# Shaping a nanobody against S-adenosylmethionine tRNA ribosyltransferase

The target is a protein from Actinomycetes annotated as S-adenosylmethionine tRNA ribosyltransferase, possibly a single domain of it. Its site is mostly helical, with methionines and leucines set among charged residues and flanked by loops.

Target sequence: MDRMEEMDRQLGLRLEKAIMSLLERRADTASICPSDAARAVYEGDDDGWRALMEPARRAAWRLVNDGEVEVTQGGRPVVETETRGPVRIRRARR

Starting nanobody: EVQLVESGGGLVRAGGSLRLSCAASLRTLSSVTVVIGWFRQDPGKEREFVAAIMLAVGLTSYPDSVKGRFTISKDNARNAVYLQMNNLKPEDTAVYYCAVDENYYSRSNEFDYWGQGTQVTVSS

This is the structural model for those sequences.
């Protein structure tokens, strides 16, 4: 049994919840950075939240796949396979 | 580049408790990424996972064999991690090691730094 698999799953869920909570408190057109979610879940007062950037990006893409958010660059929705560089996260439009 | 030293092992009767400590030196644990684990090994057996903590978020993991009896925790002020072992059984007898996986979030599959171990012996 993968000893780290459950821990990874819980981290992902915690980051997904952080993303949705941050967006819920904002206007429908507002966006956040993955670092906002990383900082929100991080237990520390240093820059160690940077280690959570990759998990935070993965959580955002899972939320895209669920139809909950969009990942953008320059205000335009992007797809995971074509994305390079900094991104923003916003609520999916309906 | 981090040195780990385990302590707190010893002889205890079944049903007893021990607290193991894993103290880090040369660097602070907060500067090292980010999963600390406890493992144990009986003579003639493979090393067994016992507990892990993600320092960044406080998430923990345990195998069923120790769940509910063992608790891993961190103490940033002392640059240390602890393993509280309650309701000990003779089957818990082993050398206990702590280890750091500094590349966990970068998809590391291995623990990079290991301590020398501390003996825990649980008598009937």
């Amino acid at each position: 049994m993968d000893r780290m698999e459950e821990m990874d799953r819980q981290l992902g869920l915690r980051l997904e919840k952080a993303i949705m909570s941050l967006l819920e408190r904002r206007a429908d057109t507002a966006s956040i950075c993955p670092s906002d979610a990383a900082r929100a879940v991080y237990e520390g007062d240093d820059d160690g939240w940077r280690a959570l950037m990759e998990p935070a990006r993965r959580a955002a893409w899972r939320l895209v796949n669920d139809g909950e958010v969009e990942v953008t660059q320059g205000g335009r929705p992007v797809v995971e396979t074509e994305t390079r560089g900094p991104v923003r996260i916003r609520r999916a439009r309906r | 580049e981090v040195q780990l030293v385990e302590s707190g092992g010893g002889l205890v009767r079944a049903g007893g408790s021990l607290r193991l400590s894993c103290a880090a030196s040369l660097r602070t644990l907060s500067s090292v990424t980010v999963v600390i684990g406890w493992f144990r090994q009986d003579p003639g057996k493979e090393r067994e996972f016992v507990a892990a903590i993600m320092l960044a978020v406080g998430l923990t993991s345990y195998p069923d064999s120790v769940k509910g009896r063992f608790t891993i925790s961190k103490d940033n002020a002392r640059n240390a991690v602890y393993l509280q072992m309650n309701n000990l059984k003779p089957e818990d007898t082993a050398v206990y090691y702590c280890a750091v996986d500094e590349n966990y979030y970068s998809r590391s599959n291995e623990f990079d730094y290991w301590g020398q171990g501390t003996q825990v012996t649980v008598s009937s």

Numbering runs sequentially along each chain, without an antibody scheme. The nanobody meets the target mainly through its second and third binding loops, CDR2 and CDR3. Each step tests several swaps together on the working design, the best so far. All structures here are predicted, and every outcome is computed from their interfaces rather than measured.

## CDR2 and its neighbours

Do A56F, L59D and S61K cost any predicted binding? Yes, a great deal, so the working design stands. Binder Ala56 originally rests against target Tyr42 and Leu52, Leu59 against target Gln10, Leu11 and Arg14, and Ser61 against target Met7. The variant has no reliable placement. Putting a charged aspartate against the greasy Leu11 is one plausible problem.

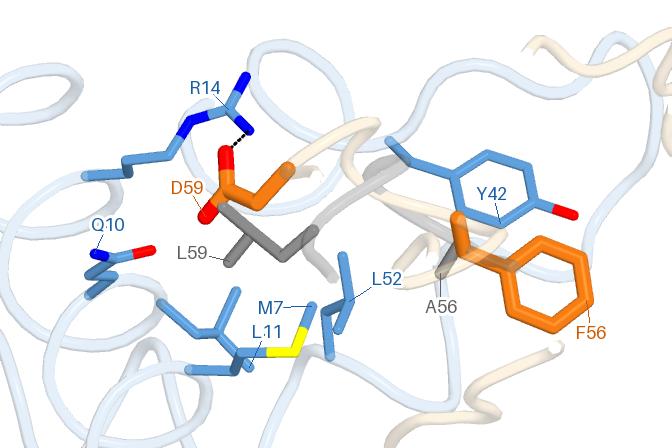
L59D and A56F near target Met7, Leu11, Arg14 and Tyr42, with old side chains gray, new ones orange and target residues blue. Dashes in these pictures mark polar contacts in a single prediction; the text counts only contacts that most of the models share.

Are S30R, A52S and I53D worth making? Probably not: predicted binding falls steeply, and we drop them. Binder Ser30 only grazes target Asp46, as Ala52 and Ile53 do target Met7, yet the variant cannot be positioned with confidence. Such light contacts explain little, though a charge in place of Ile53 might unsettle the nanobody's own packing.

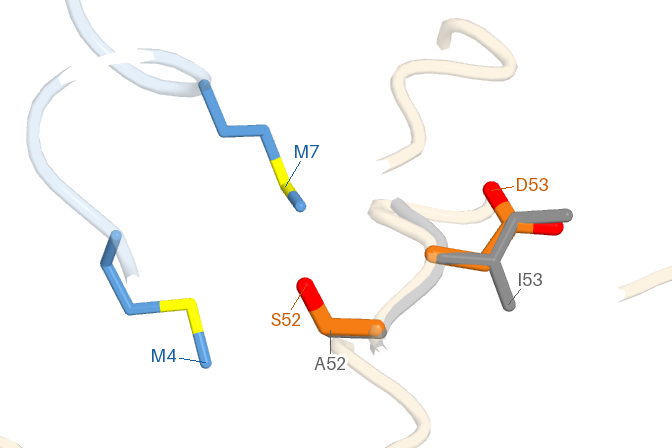
A52S and I53D near target Met4 and Met7, with the variant laid onto the earlier design's pose.

Do V57L, L59W and T60W make a better binder? No, a far worse one in prediction, and none is kept. Binder Val57 normally nestles among target Leu11, Val41 and Leu52, with Leu59 alongside and Thr60 brushing target Met7. All three swaps add bulk, so crowding is a reasonable guess, but there is no trustworthy complex to inspect.

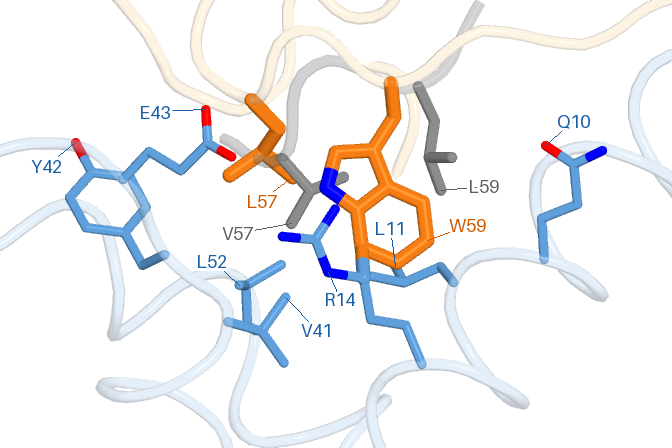
V57L and L59W near target Leu11, Arg14, Val41 and Leu52.

Would a variant with A56I and Y104K be preferred for engaging the target? No, the working design is predicted to bind far better. Binder Tyr104 lies on target Met4 and hydrogen-bonds to target Asp8. Lysine could in principle pair with that acid, but it gives up the ring, while isoleucine adds a branch beside target Tyr42. No dependable binding arrangement emerges, and either swap could be responsible.

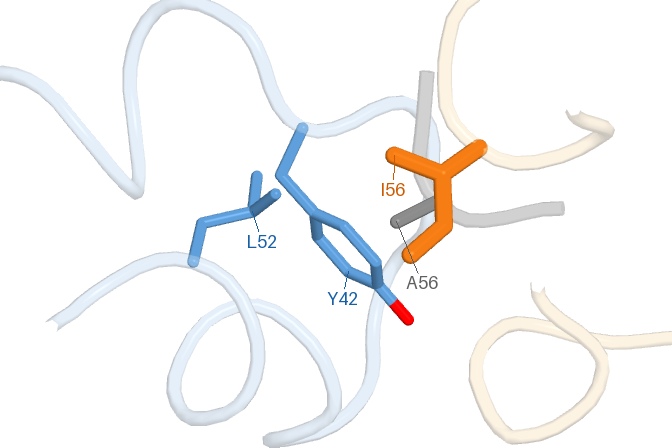
A56I beside target Tyr42 and Leu52.

## Across the three loops

Suppose we swap in V35T, A56S and Y104W: is that an upgrade? No, it is a predicted downgrade, and we leave it. Binder position 35 shifts from target Met4 to Met7. Trp104 reaches target Leu11 but loses the hydrogen bond to Asp8. Ser56 keeps its backbone bond to target Glu43, yet both it and binder Tyr105 lose target Leu52. Thinner coverage of that leucine may contribute.

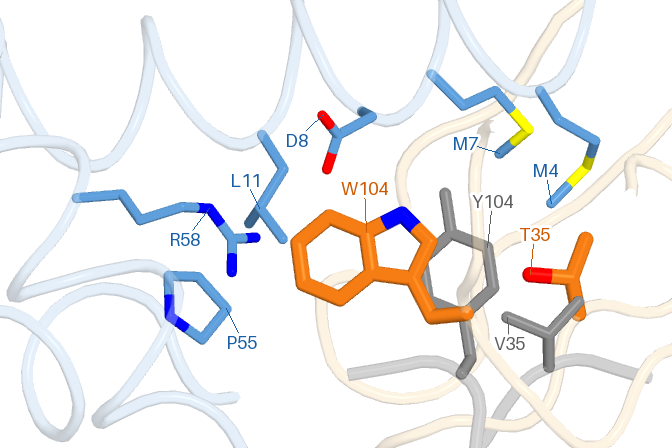
Y104W and V35T near target Met4, Met7, Asp8 and Leu11.

With S30D, V57N and S61H, would the binder hold on more firmly? No, far less firmly by prediction, so nothing changes. The model finds no convincing fit. Asn57 brings a polar amide to the nonpolar spot that valine fills, and Asp30 puts an acid near target Asp46. Both look unfavorable, though neither can be separated from the histidine replacing Ser61 beside target Met7.

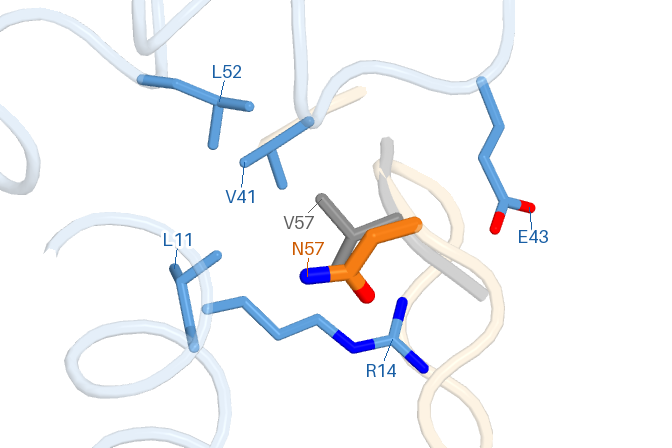
V57N near target Leu11, Arg14, Val41 and Leu52.

Do S30N, T33V and T60M cost us anything? No, predicted binding holds about level, and without a gain the working design stays. Binder Val33 sits more closely on target Ala51 than threonine does, and Asn109 gains a hydrogen bond to target Asp2. However, binder Tyr105 leaves target Ala51 and Leu52, while Asn30 and Met60 offer little. The gains and losses appear to cancel.

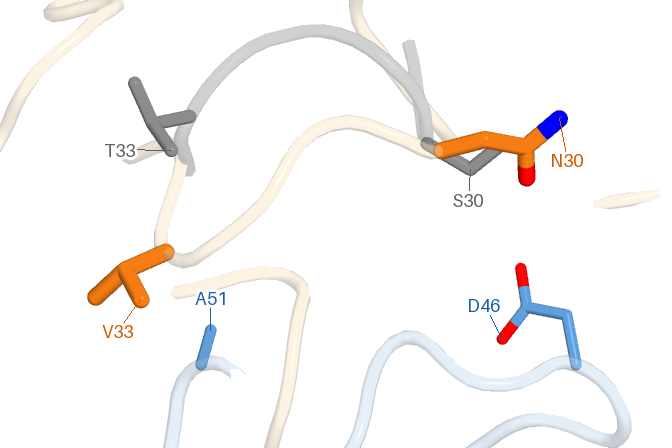
T33V and S30N near target Ala51 and Asp46, with the old binder laid onto the new pose.

## Along the target's first helix

Are S61Y and Y104F worth making? Probably, yes: a large gain in binding is predicted, and both enter the working design. Where binder Ser61 meets only target Met7, tyrosine spans Arg3, Glu6 and Met7. Phe104 gives up the hydrogen bond to target Asp8 but still lies against it and Met4, and adds Met7. Binder Val35, Ala52 and Leu59 also close on that methionine as Met54 eases away. Enclosing its flexible, nonpolar side chain probably helps, although the two swaps share the credit.

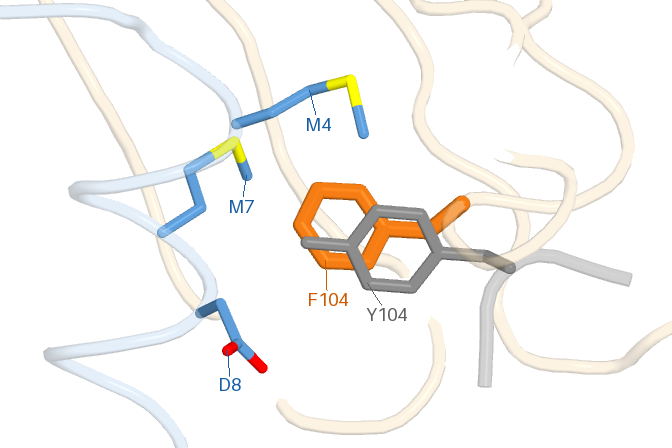
Y104F beside target Met4, Met7 and Asp8.

Do Y61K, D101E and Y105P make a better binder? No, the predicted binding is much weaker, and we discard them. Binder Lys61 keeps target Glu6 and Met7 but loses Arg3, whose charge it shares. Pro105 gives up tyrosine's contact with target Pro55 and the hydrogen bond it makes to Asp8 in the working design. Glu101 picks up target Met4, apparently too little to offset two missing aromatic rings.

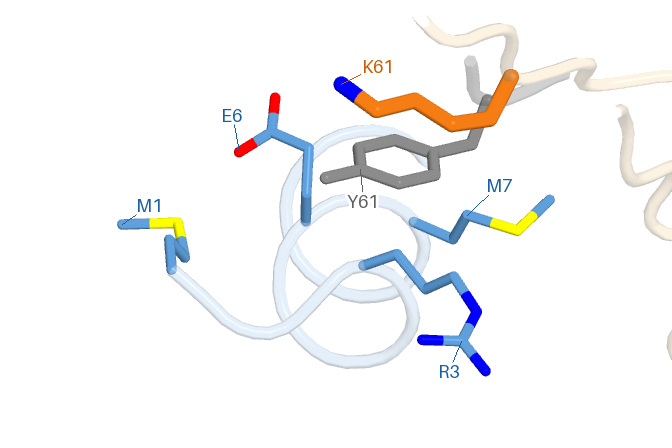
Y61K near target Met1, Arg3, Glu6 and Met7.

Would the Y61D, Y105H and F111Q variant be preferred? No, the working design stays far ahead in predicted binding. Binder Asp61 forms a salt bridge with target Arg3 but loses tyrosine's broad packing. His105 preserves the bond to target Asp8 without covering Pro55, and Gln111 abandons phenylalanine's place against target Arg3. Exposed polar pairings compete with water, which may explain why they substitute poorly here.

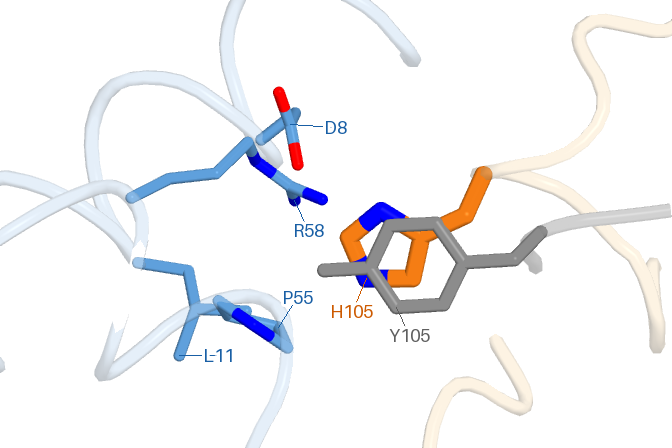
Y105H near target Asp8, Leu11, Pro55 and Arg58.

Suppose we try A56N, D101P and N109R: an upgrade? No, a large predicted downgrade, so we pass. Binder Asn56 adds a hydrogen bond to target Tyr42. Arg109 trades asparagine's bond to target Arg3 for one to the Met4 backbone and a salt bridge with Asp8. Meanwhile binder Leu59 and Phe104 slip off target Met7, and Phe111 off Arg3. Pro101, hardly touching the target, may distort CDR3.

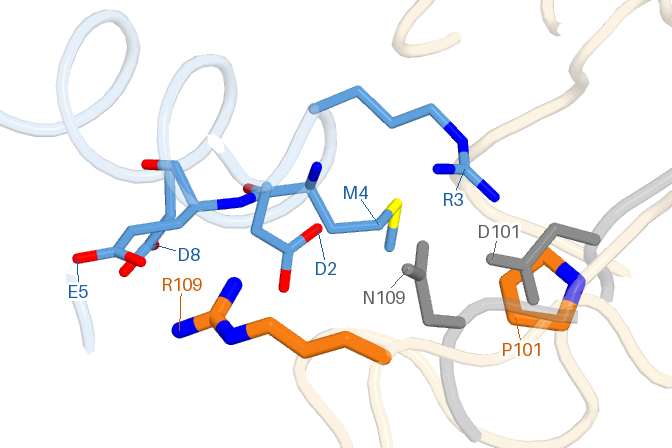
N109R and D101P near target Arg3, Met4, Glu5 and Asp8.

With M54L and E110Y, would the binder grip more firmly? No, less firmly according to the prediction, and neither is adopted here. Binder position 54 only skims target Met7 and Leu11 with either side chain, and position 110 makes no consistent contact. Binder Val35 loses target Met7, but otherwise the contacts leave the decline unexplained.

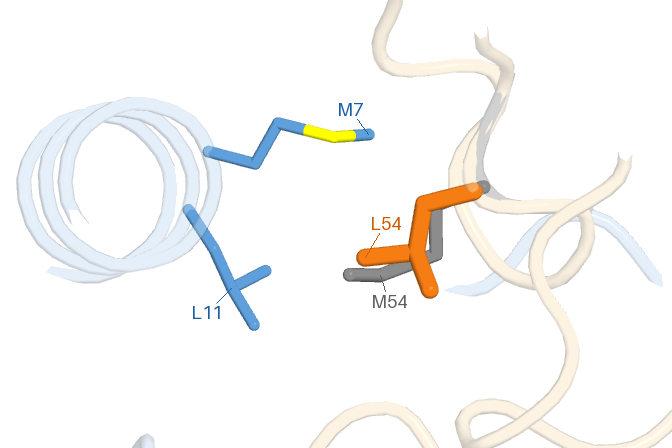
M54L near target Met7 and Leu11.

Do G58V, F104R and F111Y cost predicted binding? Yes, heavily, and we keep the working design. Binder Arg104 makes a salt bridge with target Asp8 but no longer covers Met7, and Tyr111 draws back from target Arg3. Val58 presses against target Glu43, while binder Lys74 loses its salt bridge there. As with lysine earlier, a positive charge at 104 seems a poor replacement for the ring.

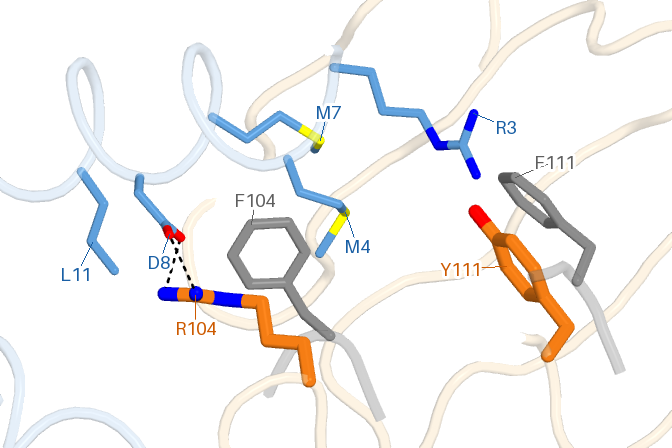
F104R and F111Y near target Arg3, Met4, Met7 and Asp8.

## Around target Leu11 and Leu52

Are V32G, T33S and L59I worth making? Probably, yes: binding is predicted to improve, and all three join the working design. Binder Gly32 gives up valine's packing on target Tyr42 and Gly48, and Ser33 remains only lightly against target Ala51. Ile59 touches the same target residues as leucine: Met7, Gln10, Leu11 and Arg14. Binder Met54 takes over from Val35 on Met7. These contacts do not explain the gain, though a trimmer CDR1 might settle more easily.

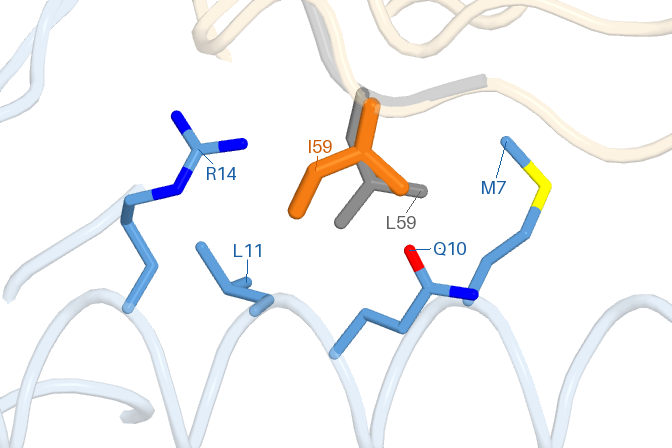
L59I against target Met7, Gln10, Leu11 and Arg14.

Do M54L, A56K and Y105F make a better binder? Yes, a better one in prediction, and we carry all three forward. Binder Phe105 keeps target Leu11 and Pro55 and exchanges Ala51 for Leu52, a nonpolar setting that should suit a ring without a hydroxyl. Leu54 keeps target Leu11 but releases Met7. Lys56 leaves target Leu52, which binder Val57 picks up, while retaining Tyr42 and the backbone bond to Glu43. Binder Gly32 gains a backbone hydrogen bond with target Gly48. M54L also appears in an earlier losing pair, so its own contribution is uncertain.

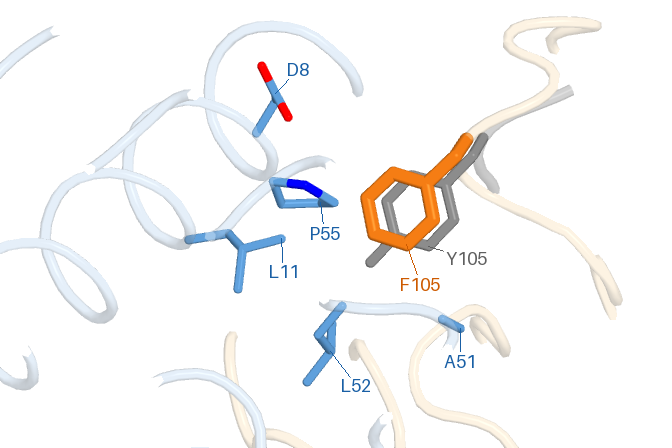
Y105F near target Leu11, Ala51, Leu52 and Pro55.

## The edges of the site

Would a variant with L55D, G58L and Y61A be preferred? No, the working design is expected to bind far better. Binder Ala61 retains only target Met7, losing Arg3, Glu6 and tyrosine's hydrogen bond to the Met1 backbone. Asp55 loses leucine's faint contact with target Glu43. Leu58 leans on that glutamate and, as with Val58, binder Lys74 loses its salt bridge. New hydrogen bonds from binder Ser30 and the Thr60 backbone evidently cannot compensate.

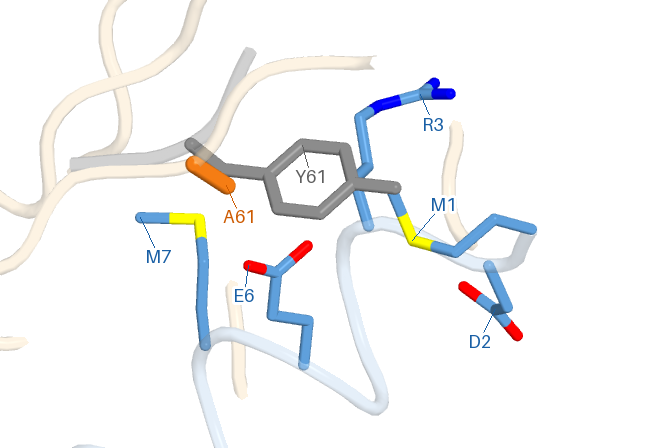
Y61A near target Met1, Arg3, Glu6 and Met7.

Suppose we bring in S30T, G32R and Y61Q: is that an upgrade? No, predicted binding drops sharply, and we set them aside. Binder Arg32 loses glycine's backbone bond with target Gly48 and finds no stable partner, while Thr30 stays peripheral. Gln61 reaches target Glu6 and Met7 but misses Met1 and Arg3. Its reach seems no substitute for tyrosine's broad face.

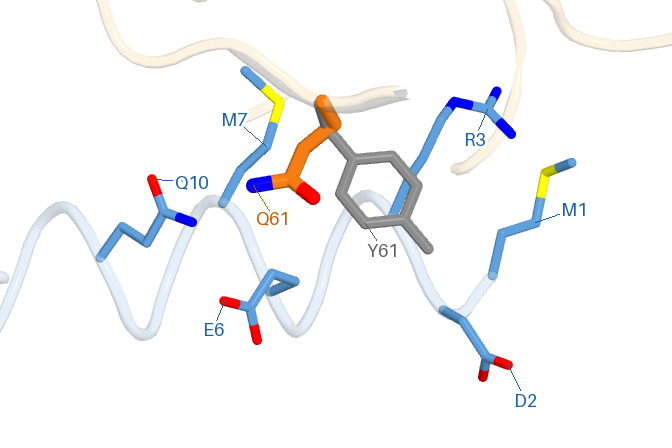
Y61Q near target Met1, Arg3, Glu6 and Met7.

With S30T, V35T and L54M, would the binder hold on more firmly? No, about as firmly by prediction, so the working design remains. Binder Thr30 improves on serine's glancing contacts, packing against target Asp46 and bonding through its backbone to Tyr42. Thr35 loosens from target Met7, while Met54 moves onto it from Leu11. The contacts seem to be redistributed with little net effect.

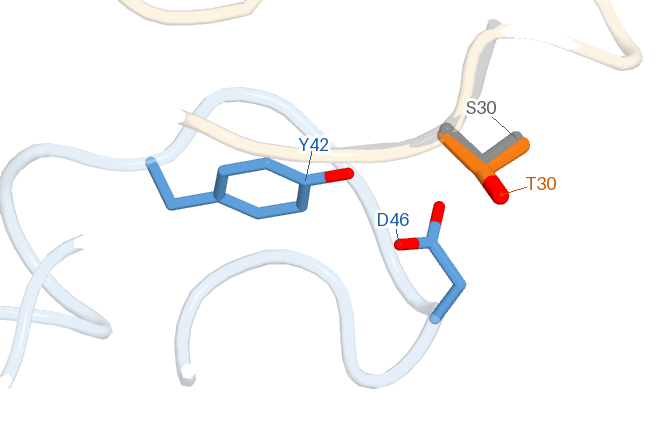
S30T beside target Tyr42 and Asp46.

## What this target wants

The best design carries V32G, T33S, M54L, A56K, L59I, S61Y, Y104F and Y105F. It is predicted to bind far better than the start, with a confidently modelled interface.

Final nanobody: EVQLVESGGGLVRAGGSLRLSCAASLRTLSSGSVVIGWFRQDPGKEREFVAAILLKVGITYYPDSVKGRFTISKDNARNAVYLQMNNLKPEDTAVYYCAVDENFFSRSNEFDYWGQGTQVTVSS

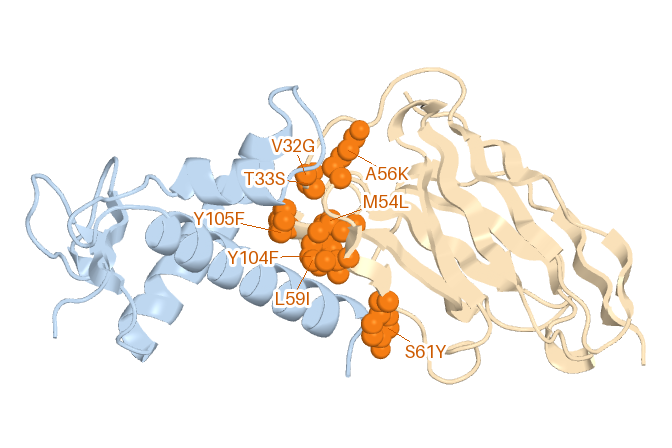
The whole final complex, with the target pale blue, the binder pale orange and side chains that differ from the start as orange spheres.

The predictions favor aromatic and aliphatic cover over target Met4, Met7, Leu11 and Leu52. On the binder, that means tyrosine at 61 spanning target Arg3, Glu6 and Met7, phenylalanine at 104 over the two methionines, and phenylalanine at 105 against Leu11, Leu52 and Pro55. Binder Phe49 and Phe111 rest on target Arg3, while medium-sized nonpolar side chains at 57 and 59 flank target Leu11.

At the rim, the favored design keeps backbone hydrogen bonds from binder Gly32, Lys56 and Val57 to target Gly48, Glu43 and Arg14 respectively, plus the salt bridge between binder Lys74 and target Glu43. Binder positions 30, 33 and 54 appear more forgiving.

The predictions discourage replacing the rings at 61, 104 or 105 with small or charged side chains, even when a salt bridge results. They also weigh against extra bulk or polarity at 57 and 59, and against filling out Gly58. Since swaps are always tested in groups, these preferences are inferred from patterns across the steps.